# Substitutions in a minibinder against a Corynebacterium CinA-like protein

The starting design was a 72-residue minibinder that rested its second and third helices against a strand and neighboring loops of the target, the competence/damage-inducible CinA-like protein from Corynebacterium.

Target sequence: MSENSAELLVNFLRERGETIGTCESLTAGLLAATIAQVPGASEVLRGGIVTYATDLKSSLADVPAELIDEYGVVSAPVAAAMAAGAQQRLGVDWAVGLTGVAGPDDQEGHPPGVVFLGIAGPGGVSSERVLPTQHLRWAIRPGAAEPEQVVDGSRNEIRCCCVEYALGRVVELGNKT

Starting binder sequence: NDLEEEKKKKAIKDLKAVFDFIEKFLIERGDELKLSKVRKERDYWFGGEVDKLTAKQIYALARALINHFVFN

Backbone model:
Amino acid sequence: MSENSAELLVNFLRERGETIGTCESLTAGLLAATIAQVPGASEVLRGGIVTYATDLKSSLADVPAELIDEYGVVSAPVAAAMAAGAQQRLGVDWAVGLTGVAGPDDQEGHPPGVVFLGIAGPGGVSSERVLPTQHLRWAIRPGAAEPEQVVDGSRNEIRCCCVEYALGRVVELGNKT
Amino acid sequence: NDLEEEKKKKAIKDLKAVFDFIEKFLIERGDELKLSKVRKERDYWFGGEVDKLTAKQIYALARALINHFVFN
Repeated sequence: MSENSAELLVNFLRERGETIGTCESLTAGLLAATIAQVPGASEVLRGGIVTYATDLKSSLADVPAELIDEYGVVSAPVAAAMAAGAQQRLGVDWAVGLTGVAGPDDQEGHPPGVVFLGIAGPGGVSSERVLPTQHLRWAIRPGAAEPEQVVDGSRNEIRCCCVEYALGRVVELGNKT
Repeated sequence: NDLEEEKKKKAIKDLKAVFDFIEKFLIERGDELKLSKVRKERDYWFGGEVDKLTAKQIYALARALINHFVFN
């Protein structure tokens, strides 16, 4: 068993006197719950927003409806906006946005395992594909000429993988000079 | 049509040969982690998913698998 990513995150934030919050779609609160398992998490975790339905991304996390219309909810811009919205709404130093396809059905033409991570921190807002090196598989979108790598696993495995990935990435970004 | 179906059958056969090659390559090198991953890929695609692809997509998949597991 590798080191506990949630414990590392909590310790990282405690040392810096910083707080974190979440805006979760496919993980539906699993990220916040995983952070909360760590003794002392109440010093750093302020809360989370579960924006499972599309309209809640706008009403609860202030994601512009126009962004959702243009890019869809499974997208880098929407993941970044979810993080930025949660950062402001929860009054935290760090916020994480997670949106993607846990499966087994496709969503917006995306196969299961297409997941975007948004991170809003003191240094700004970014987004990226969730691409855990040890948990990838090949997928081909309908009509696509080329395959791509996506998060491997069943519905729950994808959700857990995304949580572990997000926890690690916040620490990595926080350590960057 | 019969020609397109024959092309797809050949592509599927060729993909099976590609998986056979990759597994042999990885066994000879003792790379158990990659071997487990490629076997999982094989089970996924030949559990019904390959039938959803065109012949061109099957060859694109074969190229991606070789590039990843043999050359990277």

From binder helix 2, K37, K40 and E41 reached target Q134, D152 and the R137–W138 strand segment, respectively. Binder L53 and Q57 lay against target I140, while further along helix 3, A60 and R63 met target E146, and A64, L65 and H68 gathered around target W138.

Every structure and binding outcome described here was computed, not measured. Each design was made from, and compared with, the best one so far, called the incumbent.

## E41Q

Binder E41 packed against target R137 and W138 and hydrogen-bonded to the W138 backbone. With glutamine there, the design was far less likely to bind, by the model, and had no reliable pose. Lost charge attraction to R137 may have contributed, although that would not establish that this position required an acid.

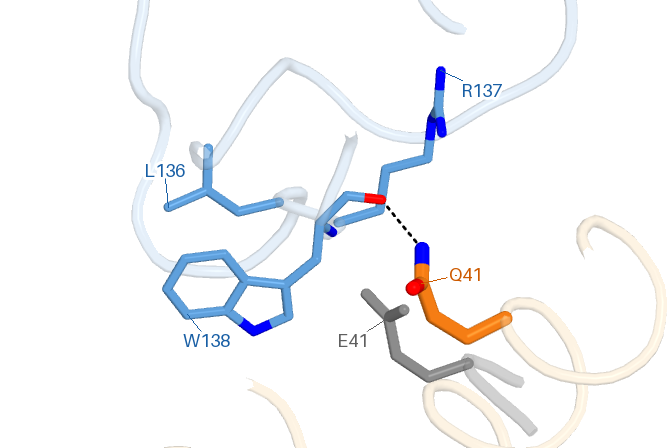
E41Q beside target L136, R137 and W138, with the old side chain in gray, the new one in orange and target residues in blue. Only one of the repeated predictions is pictured each time, with dashes for its possible hydrogen bonds; the text goes by what most predictions agree on, which may be fewer bonds.

## Q57S

Q57, in binder helix 3, lay on target I140 and hydrogen-bonded to the backbone of A144. Shortening it to serine was predicted to diminish binding sharply. The binder could not be placed with confidence, plausibly because serine was too short to maintain either interaction.

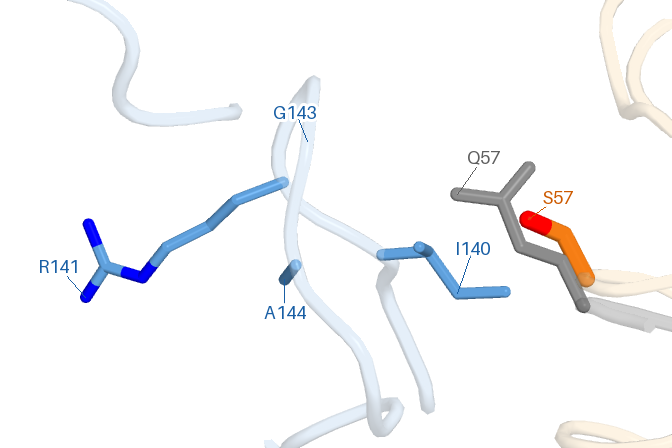
Q57S with target I140, R141, G143 and A144.

## L33V

L33, in binder helix 2, only grazed target Q134. Valine left predicted binding essentially unchanged and was not kept. It grazed Q134 too, suggesting that this peripheral site contributed little in the starting design.

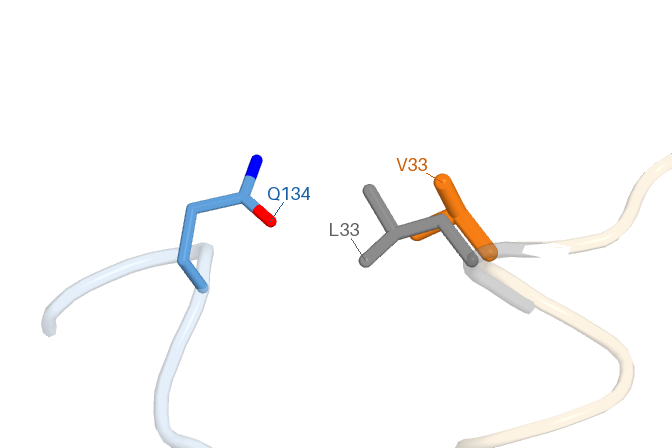
L33V next to target Q134.

## L61N

Binder L61, in helix 3, made marginal contact with target W138, I140 and P147. The asparagine design was a much poorer predicted binder, with an uncertain placement. Such light contacts hardly explained the loss, but leucine may have supported the binder's fold or sheltered this nonpolar patch.

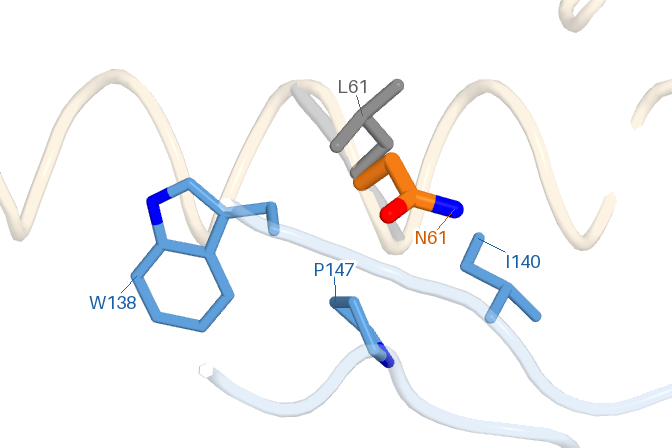
L61N overlaid on the earlier design's pose, with target W138, I140 and P147.

## R63D

Binder R63 formed a salt bridge from helix 3 to target E146. Substituting aspartate caused the design to underperform badly in silico. No dependable pose emerged, and the charge reversal probably replaced attraction to E146 with repulsion.

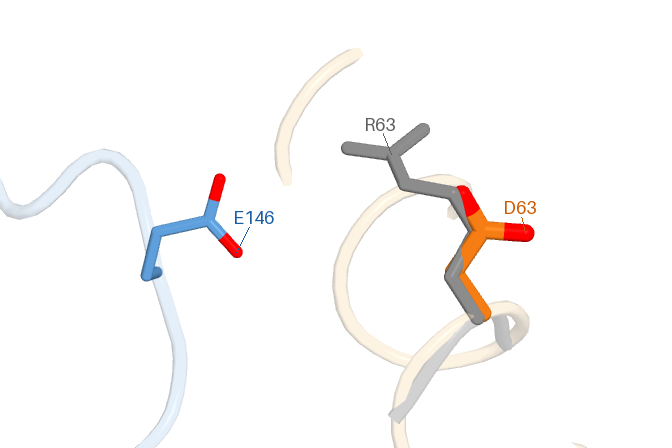
R63D superimposed on the earlier design's pose, near target E146.

## A60F

The small A60 of binder helix 3 packed against target E146. With phenylalanine in its place, the design was predicted to bind more weakly. Its docking was uncertain, perhaps because the ring crowded the target loop.

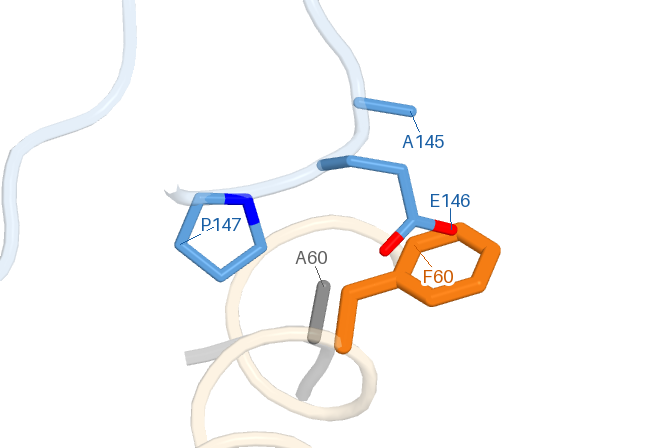
A60F alongside target A145, E146 and P147.

## K37M

K37, in binder helix 2, both packed on and hydrogen-bonded to target Q134. Methionine was predicted to boost binding, and this design became the incumbent. M37 merely brushed target T133, Q134 and L136, but binder L33 now packed on Q134 and binder L61 on W138. An uncharged, flexible chain may have let the surrounding surfaces settle closer, outweighing the lost hydrogen bond.

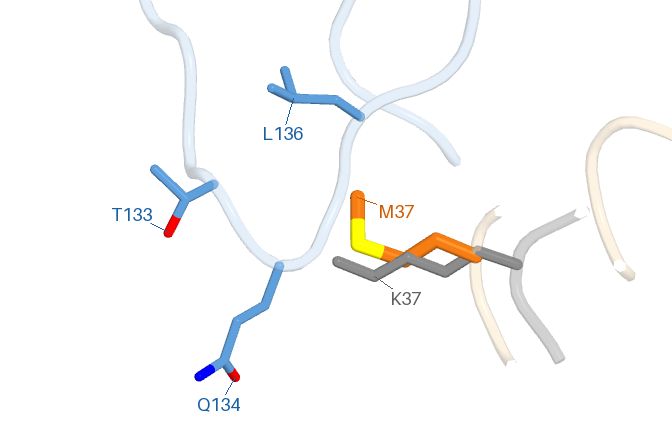
K37M among target T133, Q134 and L136.

## E41N

Binder E41, still lying on target R137 and W138 and bonded to the W138 backbone, was changed to asparagine. The design outperformed the incumbent in silico and replaced it, carrying both K37M and E41N.

N41 kept the packing and hydrogen-bonded to the backbones of both L136 and W138. Binder M37 settled onto target H135 and L136, and binder Y44 gained a hydrogen bond to R137, while binder L61 and A64 eased away from W138. An amide can both donate and accept hydrogen bonds, which suits an exposed strand edge. Asparagine's shorter reach probably positioned that group better than glutamine's had, although glutamine was tested without K37M.

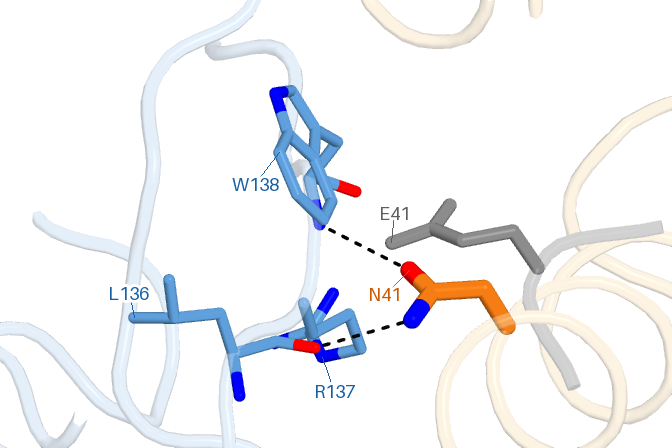
E41N against target L136, R137 and W138.

## Q57M

Methionine replaced binder Q57, which packed on target I140 and bonded to the A144 backbone. Predicted binding was greatly diminished, and the model found no convincing arrangement. Methionine offered similar length without the amide, so, taken with Q57S, the result suggested a need for both reach and hydrogen bonding.

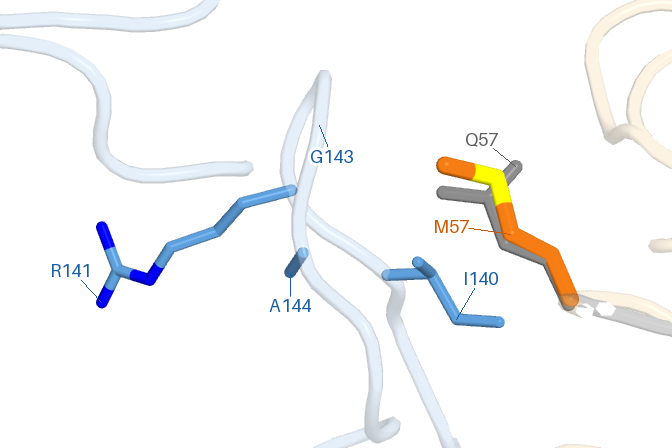
Q57M laid over the earlier design's pose, with target I140, R141, G143 and A144.

## F69K

F69, near the end of binder helix 3, packed on target W138 in the incumbent. The lysine design was predicted to bind far more weakly. It lacked a trustworthy pose, probably because a charged, flexible chain could not replace an aromatic face against tryptophan.

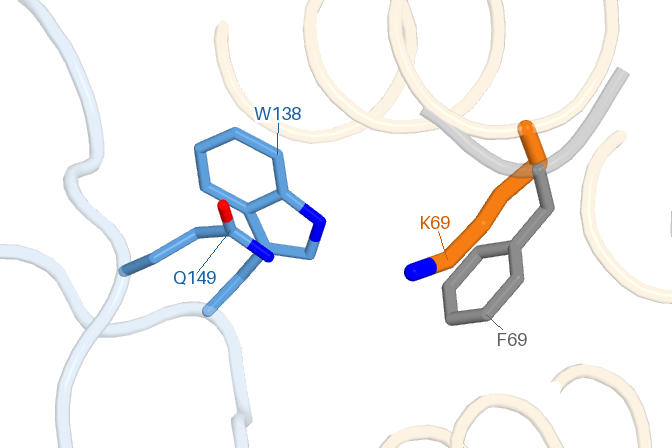
F69K near target W138 and Q149.

## H68Q

Binder H68 lay against target W138 and, in the incumbent, hydrogen-bonded to Q149. Glutamine made the design much less likely to bind, by the model, and left its position unresolved. Because glutamine could still form hydrogen bonds, loss of the flat ring seemed the likelier cause.

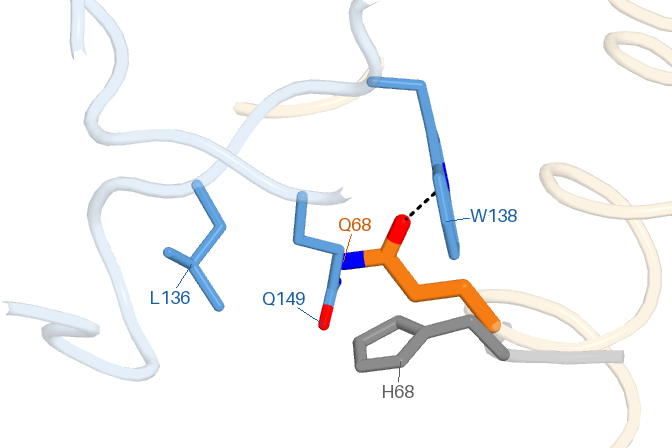
H68Q with target L136, W138 and Q149.

## M37F

Binder M37, by now packed along target Q134, H135 and L136, was exchanged for phenylalanine. This design fell far short of the incumbent in silico. No well-defined complex was predicted. Lysine and methionine had both been accommodated, suggesting that the site accepted a slender chain but not a rigid ring.

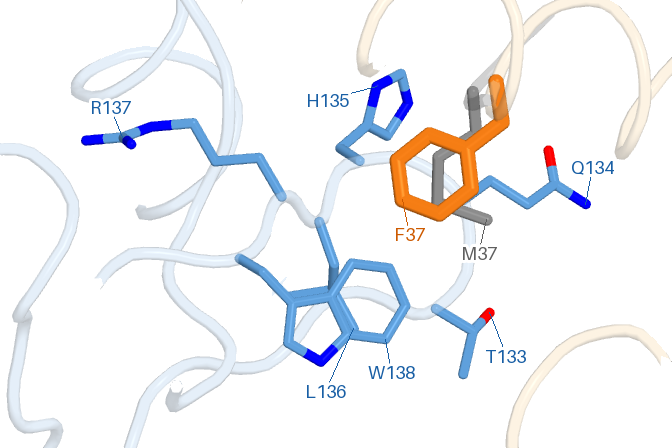
M37F beside the target stretch from T133 to W138.

## R63Q

In the incumbent, binder R63 only skimmed target E146. Glutamine at this position gave a poorer predicted binder. Q63 made no persistent target contact, and binder H68 lost its hydrogen bond to Q149. Together with the larger penalty for aspartate, this suggested that positive charge near E146 helped even without a steady salt bridge.

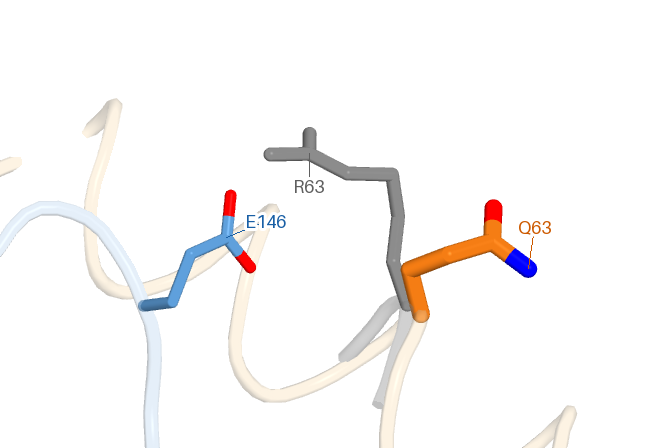
R63Q near target E146.

## L61S

Binder L61, again only lightly touching target W138, I140 and P147, was changed to serine. The substitution was predicted to diminish binding severely, and no credible pose remained. As with asparagine, a polar side chain had displaced leucine, reinforcing the inference that nonpolar bulk mattered here more than the direct contacts implied.

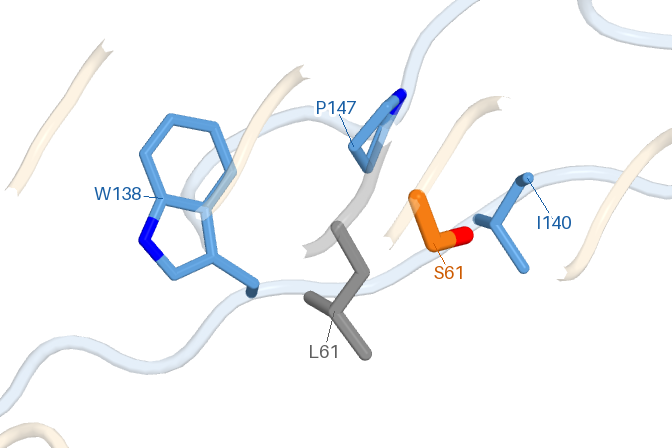
L61S with target W138, I140 and P147.

## L33V with K37M and E41N present

Valine was tested again at binder position 33, where leucine now packed on target Q134. The design was predicted to bind more tightly and became the incumbent. V33 retained that packing, while binder H68 lost its bond to Q149, so the contacts did not explain the gain. The contrast with the earlier neutral result suggested that the effect depended on the substitutions adopted in between.

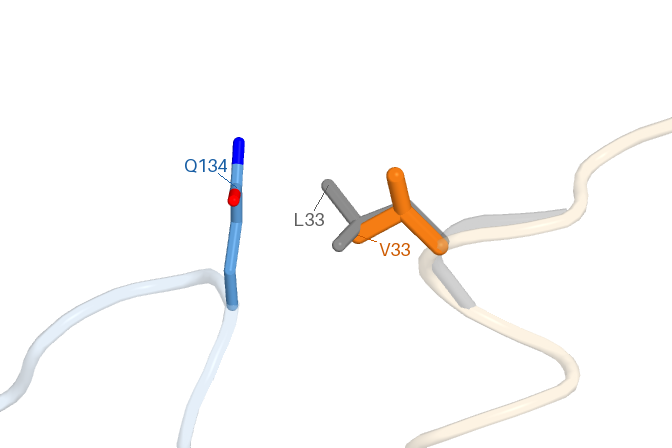
L33V against target Q134.

## K40R

Binder K40, in helix 2, had started in a salt bridge with target D152 but now scarcely reached it. Arginine made the design more likely to bind, by the model, and was carried forward. R40 formed salt bridges with both D152 and E157, the latter in a target helix. Its longer reach and broad guanidinium group probably allowed it to span these acids.

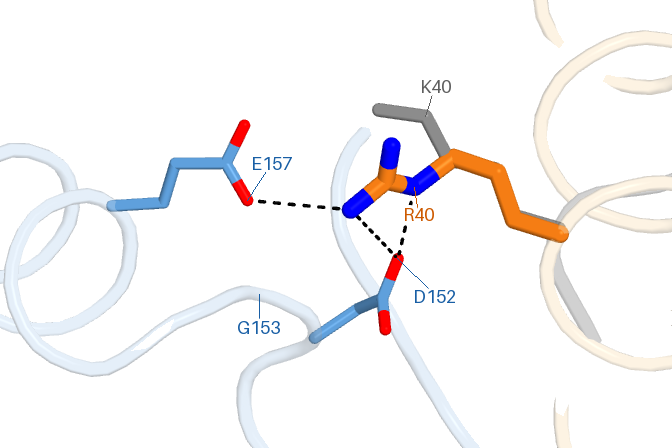
K40R with target D152, G153 and E157.

## H68Y

Binder H68, still packed on target W138, was replaced with tyrosine. The design performed on a par with the incumbent in silico and was not adopted. Y68 packed on L136 as well as W138, without evident benefit. Set against H68Q, this supported the idea that a ring mattered here, with either histidine or tyrosine sufficing.

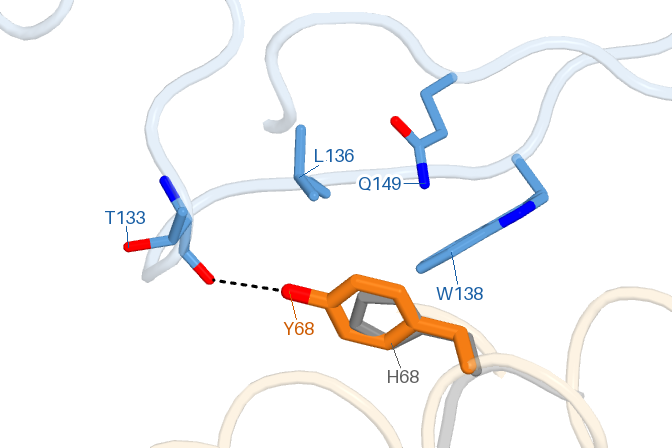
H68Y among target T133, L136, W138 and Q149.

## The final design

The best design combined L33V, K37M, K40R and E41N, all in helix 2. It was a far better predicted binder than the starting design, and its interface was modelled with confidence.

Final binder sequence: NDLEEEKKKKAIKDLKAVFDFIEKFLIERGDEVKLSMVRRNRDYWFGGEVDKLTAKQIYALARALINHFVFN

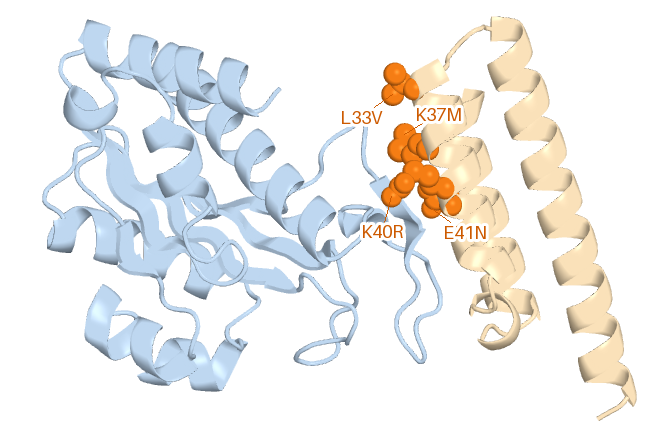
The whole final complex, with the target in pale blue, the binder in pale orange and side chains that differ from the start as orange spheres.

## What the predictions favored for this target

The interface centered on target L136 to I140. The predictions favored a short amide, asparagine, at binder position 41 to pair with the backbone of L136 and W138, and flexible methionine at 37 against L136. Target W138 was best met by phenylalanine at binder 69 and histidine or tyrosine at 68, with L65 alongside. Binder Y44 engaged R137, W45 bonded to the W138 backbone and covered A139 and I140, and L53 packed on I140, although these residues and L65 were never varied.

Around this center, the predictions favored glutamine at binder 57 to reach the A144 backbone, leucine at 61 and small alanine at 60. The target's acids were best matched by arginines, at binder 40 for D152 and E157 and at 63 for E146. Valine at 33, against target Q134, helped only once M37 and N41 were present.

The predictions argued against phenylalanine at binder 37 or 60, small polar residues at 61, removal of the ring at 68 or 69, loss of the amide at 57, glutamine at 41 in the starting context, and a neutral or, especially, acidic residue at 63.